The target is the damage-inducible protein DinB from Chitinophagaceae, possibly a single domain of it, and the binder is a 70-residue minibinder.

Target sequence: MIAICSLLFLLIQHSDAQFNNDSLKAQLVKDWERAKVYTAEYLAAMPADKYTVKPVDGIRSFSEQMLHLAQGTIGLSANGTGKTRIYPGYNMERSATAQTKDSVSYYVNAAYDFAIAGIKEMDVSKLSEIVKRGNLNESRLSWILKAHEHQTHHRGQCTIYIRFQGVTPPAEKLF

Starting binder: MYDLDDKAEFKAFMAEAEELYEEGKTDPEAREEFLALVDDYLEKGPPKNDEEKADYQMILSHQRDQFRGL

A model of the two together, with the target as the first chain:
């Protein structure tokens, strides 16, 4: 009976280790790599001469949406991974020189590469650590998930921008 | 108006922004005061190469977007 209980305890511990921080890190990388490809499809689908068109007054253009997505990806993922930000203090969303398809694509891809590199490089044992920003007290994992949700949200808004130009947007990329 | 290049004034700016954001969730006047306080900062961006101030740029942008439906 004692040996059976010890073996069961070891099996429970191995089960917890299989669903652990290394598995979570691998899943985050997979999901972020898919997100990079998915967003690149949006960047390619939007006509280059329409990047700065605003569908209605008072909202972002397509280029501003994608640069905002890039800034959020950098900033929110940096809070999670602890990687030193690229482009600190650069407000690319409002930069007159950043608005072209080529410039937007450069910054968006750099933002995803930054987030993915940060996740790959971080000490996964720290995923539960709290990182405080103002009144926000979020785990490193939560910051990374917020970054992923944020880029999903803004990419989703860009679907309508593409349709407004008479183009069928990229198919949903869940897998 | 805050001199956002000064460290103490930036902290005071962020403290006021945080207070107005929380009040603005239920008080339309506080919401408009928040927007007035942070719109210029978000339009121009933080001083370049200032990582501490850049840490808060995205949070303020998110809070502005919430109040403006962006």
């Amino acid at each position: 009976m004692i040996a059976i209980c010890s073996l069961l305890f070891l099996l429970i511990q191995h089960s917890d280790a299989q669903f652990n921080n290394d598995s979570l890190k691998a899943q985050l990388v997979k999901d972020w790599e898919r997100a990079k490809v998915y967003t690149a499809e949006y960047l390619a689908a939007m006509p280059a001469d329409k990047y700065t068109v605003k569908p209605v007054d008072g909202i972002r253009s397509f280029s501003e949406q994608m640069l905002h997505l890039a800034q959020g990806t950098i900033g929110l993922s940096a809070n999670g991974t602890g990687k030193t930000r690229i482009y600190p203090g650069y407000n690319m969303e409002r930069s007159a020189t950043a608005q072209t398809k080529d410039s937007v694509s450069y910054y968006v891809n750099a933002a995803y590469d930054f987030a993915i590199a940060g996740i790959k490089e971080m000490d996964v044992s720290k995923l539960s650590e709290i990182v405080k920003r103002g009144n926000l007290n979020e785990s490193r994992l939560s910051w990374i998930l917020k970054a992923h949700e944020h880029q999903t949200h803004h990419r989703g808004q860009c679907t309508i921008y593409i349709r407004f130009q008479g183009v069928t947007p990229p198919a949903e990329k869940l897998f | 108006m805050y001199d956002l290049d000064d460290k103490a004034e930036f902290k005071a700016f962020m403290a006021e922004a945080e207070e107005l954001y929380e009040e603005g969730k239920t008080d339309p006047e506080a919401r408009e005061e928040f927007l007035a306080l942070v719109d210029d900062y978000l339009e121009k961006g933080p001083p370049k190469n200032d990582e501490e101030k850049a840490d808060y740029q995205m949070i303020l942008s998110h809070q502005r977007d919430q109040f403006r439906g962006l």

The site spans helical target residues such as H68, L76 and R94, strand residues R133 and L136, and loops carrying R60, R85 and N91. Every structure and binding effect described here is predicted by computer, not measured. The starting binder is the initial running best.

## Variant 1

G45N + I59W + S61H is computed to be strongly unfavorable, with no reliable binding pose. In the running best, binder I59 in helix 3 rests against target R133 and L136, while binder G45 and S61 only graze the target. Tryptophan may be too large there, but no replacement can be blamed individually.

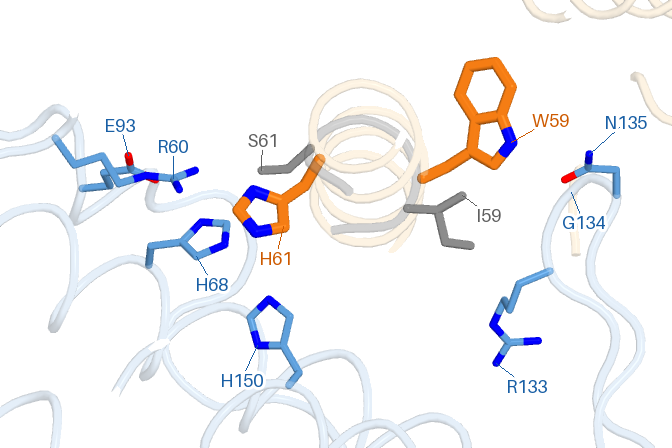
S61H and I59W near target R60, H68 and R133, with old side chains gray, new ones orange and target residues blue. Dashes in these pictures mark polar contacts in a single prediction; the text goes by what most predictions agree on, which may be fewer bonds.

## Variant 2

E18K, in helix 1, is computed to be strongly unfavorable. The glutamate lies against target G134, whereas the lysine variant has no dependable pose. A positive charge may be unwelcome so near target R133.

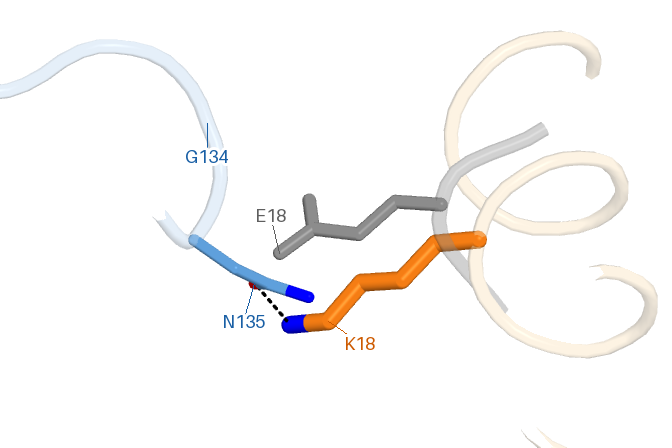
E18K beside target G134 and N135.

## Variant 3

E43A is computed to be unfavorable and leaves the pose uncertain. This helix 2 glutamate forms a salt bridge with target R94 and a backbone hydrogen bond to target N91. Alanine cannot pair with arginine, which probably explains the cost.

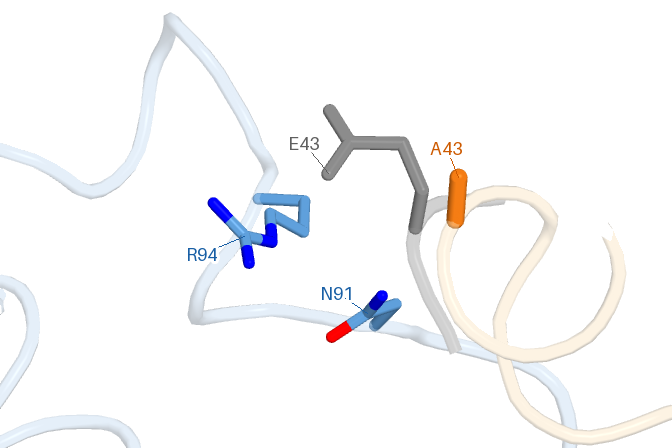
E43A near target N91 and R94.

## Variant 4

E18Y is computed to be unfavorable, though less so than lysine. Again, contact with target G134 gives way to an uncertain pose. Since an uncharged replacement also suffers, the glutamate itself seems to suit this spot.

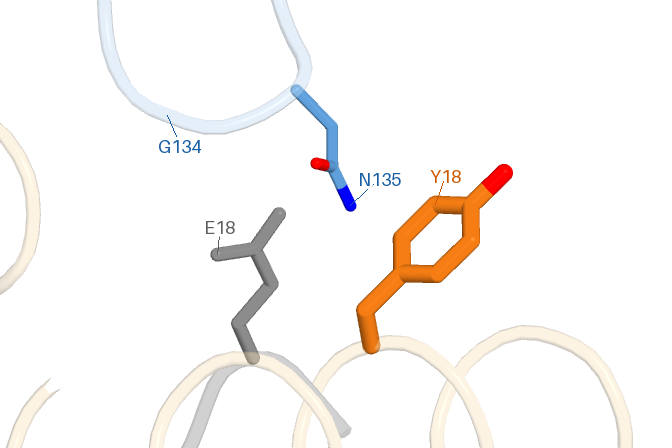
E18Y beside target G134 and N135.

## Variant 5

Together, K44N + F67Y + L70Q are computed to be neutral and are not kept. At the binder's tail, leucine's packing on target I59 is traded for a hydrogen bond to target R60, and the backbone bonds to target H153 as well as Q157. Binder N44 and Y67 make no lasting contact. Gains elsewhere, including a salt bridge from binder E51 to target R85, may offset losses such as binder E43's bond to target N91.

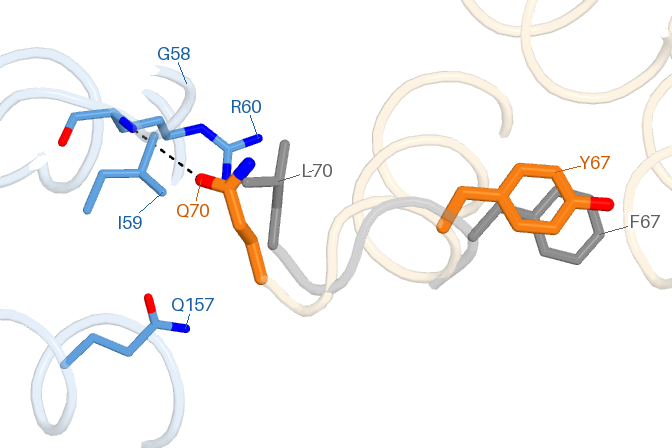
L70Q and F67Y with target G58, I59, R60 and Q157.

## Variant 6

D5S + E43D + Q57F is computed to be neutral, leaving the running best unchanged. Aspartate preserves both the salt bridge to target R94 and the backbone bond to target N91, suggesting that charge matters more than length here. Neither binder S5 nor F57 holds a steady contact.

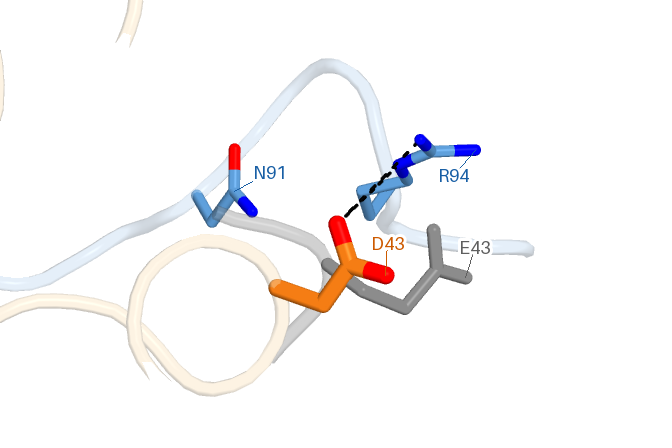
E43D near target N91 and R94.

## Variant 7

The charge reversal E33K is computed to be neutral and is dropped. Neither side chain engages the target from this part of helix 2.

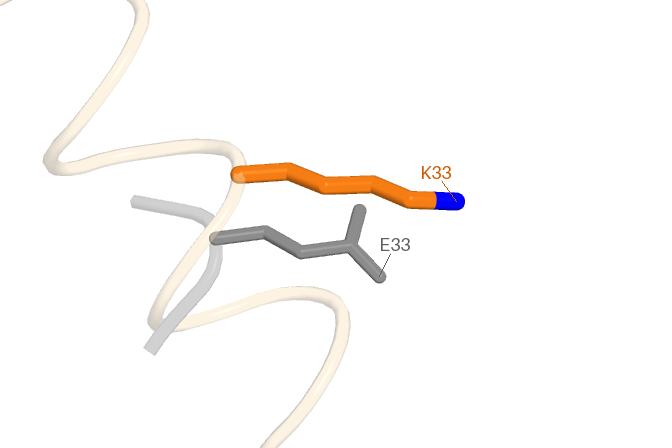
E33K, with no target residue close enough to draw.

## Variant 8

H62I is computed to be favorable and becomes the running best. Histidine has no stable contact at this helix 3 position, whereas isoleucine packs against target L76 and H150. A compact, nonpolar side chain appears to fill out the patch next to binder M58. Binder E51 also gains a hydrogen bond to target R85's backbone, and binder D55 one to target N79.

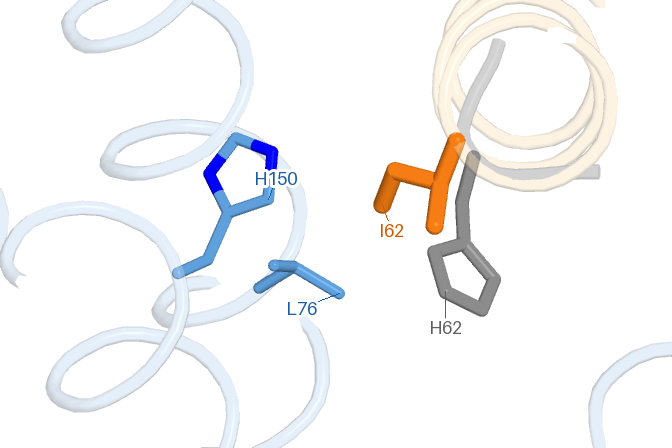
H62I with target L76 and H150.

## Variant 9

Q57H, also in helix 3, is computed to be favorable and is carried forward. Glutamine brushes target Q71 and N91, and histidine only N91, so direct contacts do not explain the gain. Elsewhere, binder E43 now packs against target R94 and binder K48 against target G89, while binder Y56 loses a hydrogen bond to target G134.

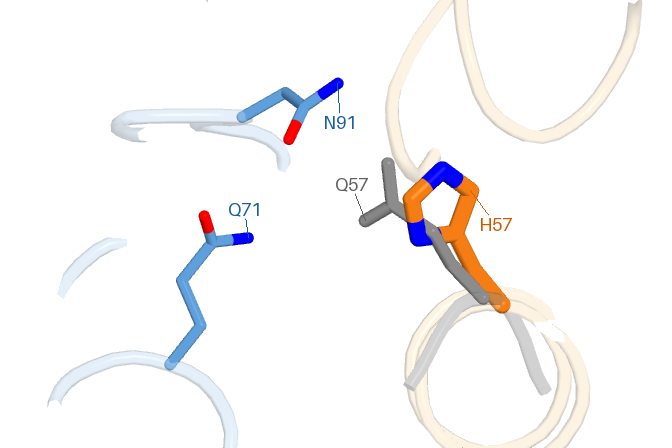
Q57H near target Q71 and N91.

## Variant 10

The combination N49G + Y56E + L70Y is computed to be favorable, and all three replacements join the running best. Binder loop position 49, previously unengaged, makes a backbone-to-backbone hydrogen bond with target P88, perhaps helped by glycine's flexibility. Binder Y70 exchanges leucine's packing on target I59 for a hydrogen bond to target G58's backbone. Binder position 56 has no steady contact before or after. The credit cannot be divided from this variant.

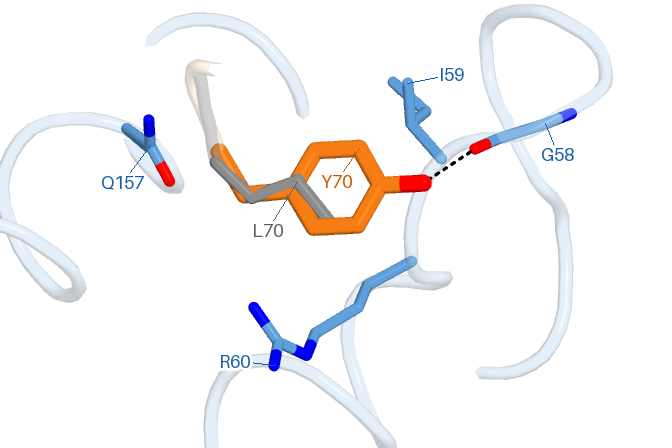
L70Y with target G58, I59, R60 and Q157.

## Variant 11

K44A, in helix 2, is computed to be unfavorable. Both lysine and alanine merely skim target N91, and binder E18 even gains a hydrogen bond to target N135. The contacts leave this result unexplained.

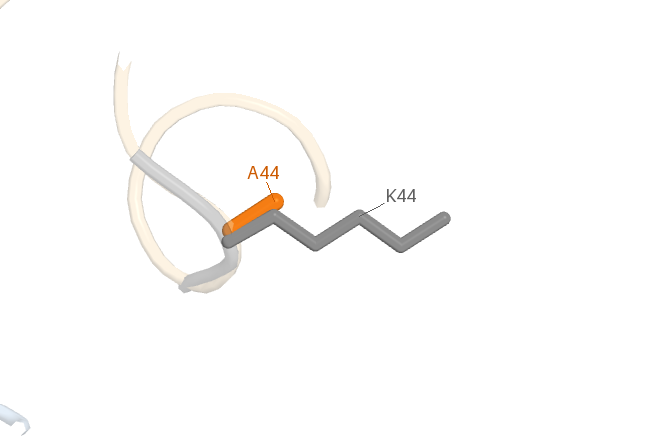
K44A, with no target residue close enough to draw.

## Variant 12

K48Q + D55W + I62Y is computed to be strongly unfavorable. In helix 3, binder D55 forms salt bridges with target R85 and R133 and a hydrogen bond to target N79. Tryptophan trades these for packing on target L76, N79, R133 and W143. Binder Y62 loses isoleucine's contact with target L76 and H150, while binder position 48 stays peripheral. Either aromatic replacement could account for the cost.

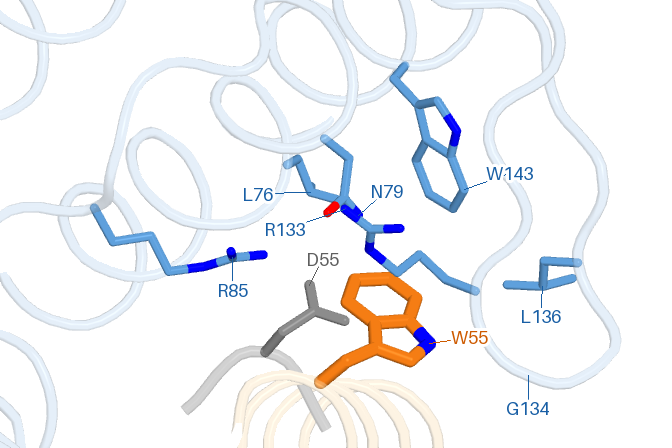
D55W among target L76, N79, R85, R133 and W143.

## Variant 13

E51R + A54Y + R64P, all in helix 3, is computed to be strongly unfavorable. Binder R51 forfeits glutamate's salt bridge and hydrogen bond with target R85, plausibly through charge repulsion. Binder Y54 sits on target G89 instead of P88, and binder G49 loses its bond to target P88. Proline removes a like charge near target R60 but may distort the helix. The individual effects cannot be separated.

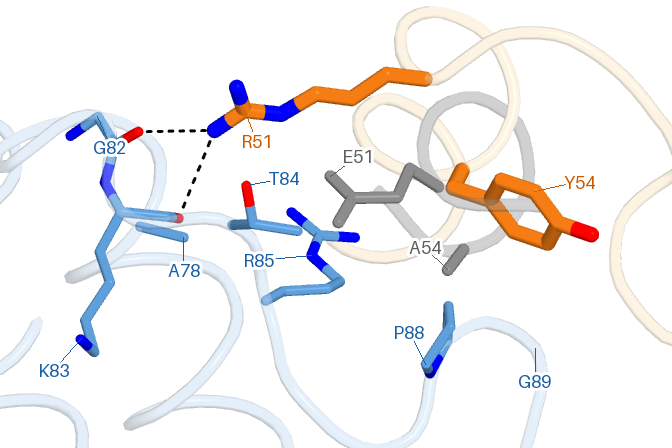
E51R and A54Y near target T84, R85, P88 and G89.

## Variant 14

D39E, in helix 2, is computed to be favorable and enters the running best. Neither acid makes a lasting target contact. Binder E18 gains a hydrogen bond to target N135's backbone, but that also happens with K44A, so it is a weak explanation. Glutamate's greater preference for helices might help.

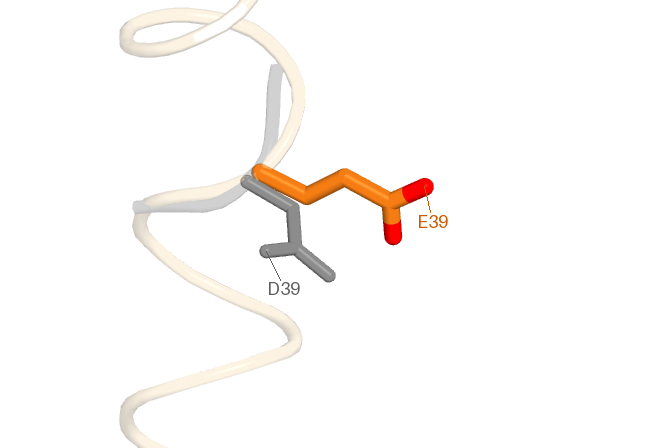
D39E, with no target residue close enough to draw.

## Variant 15

Y70N is computed to be neutral, and tyrosine stays. Asparagine loses the hydrogen bond to target G58 but retains the backbone bond to target H153. The tail seems to rely more on its backbone than its side chain, which suggests tyrosine was not the main source of the gain in variant 10.

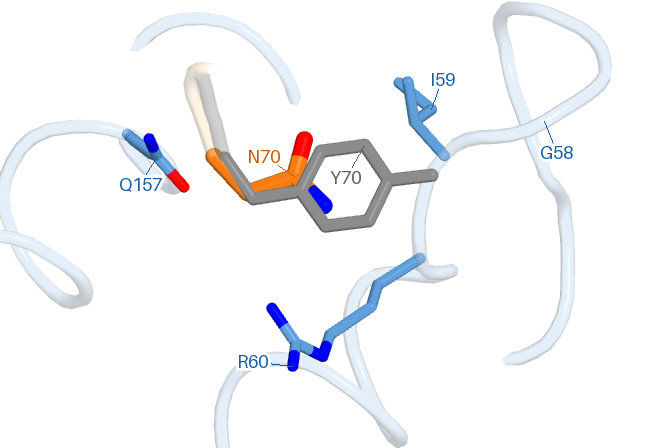
Y70N with target G58, I59, R60 and Q157.

## Variant 16

L42H + G45H + P47G, spanning the end of helix 2 and the next loop, is computed to be strongly unfavorable. Backbone hydrogen bonds to target N91 shift from binder positions 42 and 43 to 45 and 47, and binder E43 loses its salt bridge with target R94. The new bonds apparently cannot make up for the old arrangement, though no single replacement is isolated.

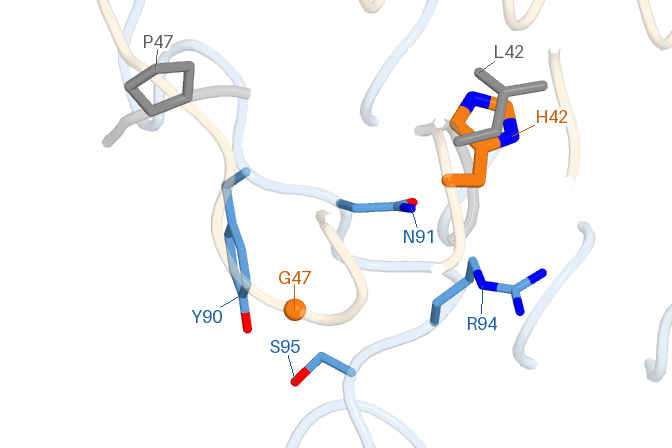
P47G and L42H near target Y90, N91 and R94, with the old binder laid onto the new pose.

## Variant 17

P46S is computed to be neutral and is not adopted. In this binder loop, proline lies against target G89 and serine scarcely reaches it, so that packing seems dispensable.

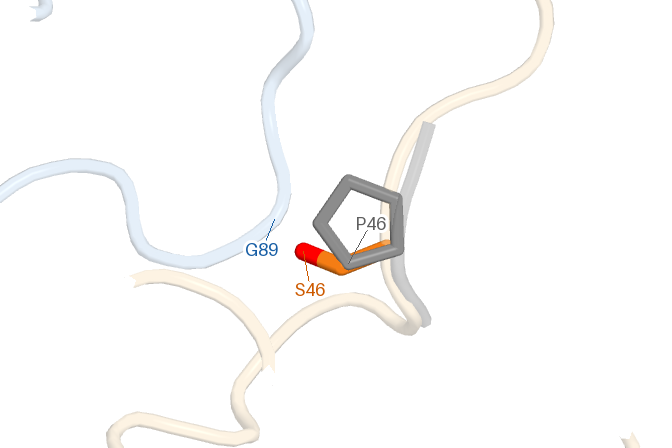
P46S beside target G89.

## The overall best

The best design is variant 14, carrying D39E + N49G + Y56E + Q57H + H62I + L70Y. It is computed to be far more favorable than the start, with a confidently predicted interface.

Final binder: MYDLDDKAEFKAFMAEAEELYEEGKTDPEAREEFLALVEDYLEKGPPKGDEEKADEHMILSIQRDQFRGY

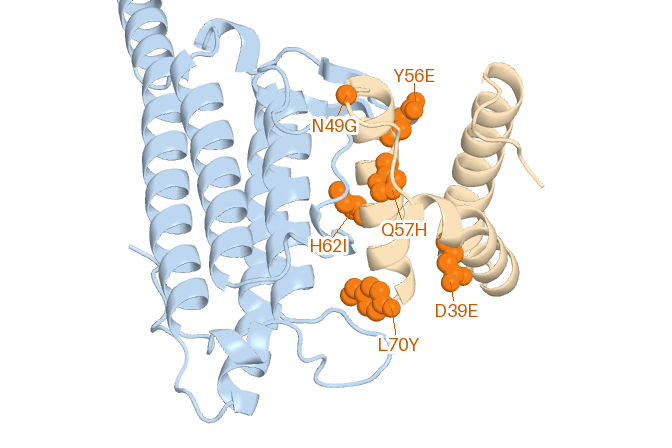
The final complex, with the target pale blue, the binder pale orange and side chains that differ from the start as orange spheres.

## What this target wants

The predictions favor acidic binder side chains facing the target's arginines: E43, or possibly aspartate, at R94, E51 at R85, and D55 between R85 and R133. Binder D65 pairs with target R60 throughout the start-to-final comparison, though it is untested. Binder E18, beside target G134 and N135, is preferred over lysine or tyrosine.

In helix 3, they favor a nonpolar patch of binder M58, I59 and I62 against target L76, L136 and H150, with I62 the only one tested alone. Backbone hydrogen bonds complete the interface, from binder positions 42 and 43 to target N91, G49 to target P88, and the tail to target H153. Binder E39, K44 and H57 are also favored, for reasons the contacts do not reveal, while positions 33, 46 and 70 look tolerant.

The predictions argue against removing or reversing the interface acids. With less certainty, because these changes come in combinations, they also disfavor large aromatics at binder positions 54, 55, 59 and 62, proline within helix 3, and remodelling the turn that holds target N91.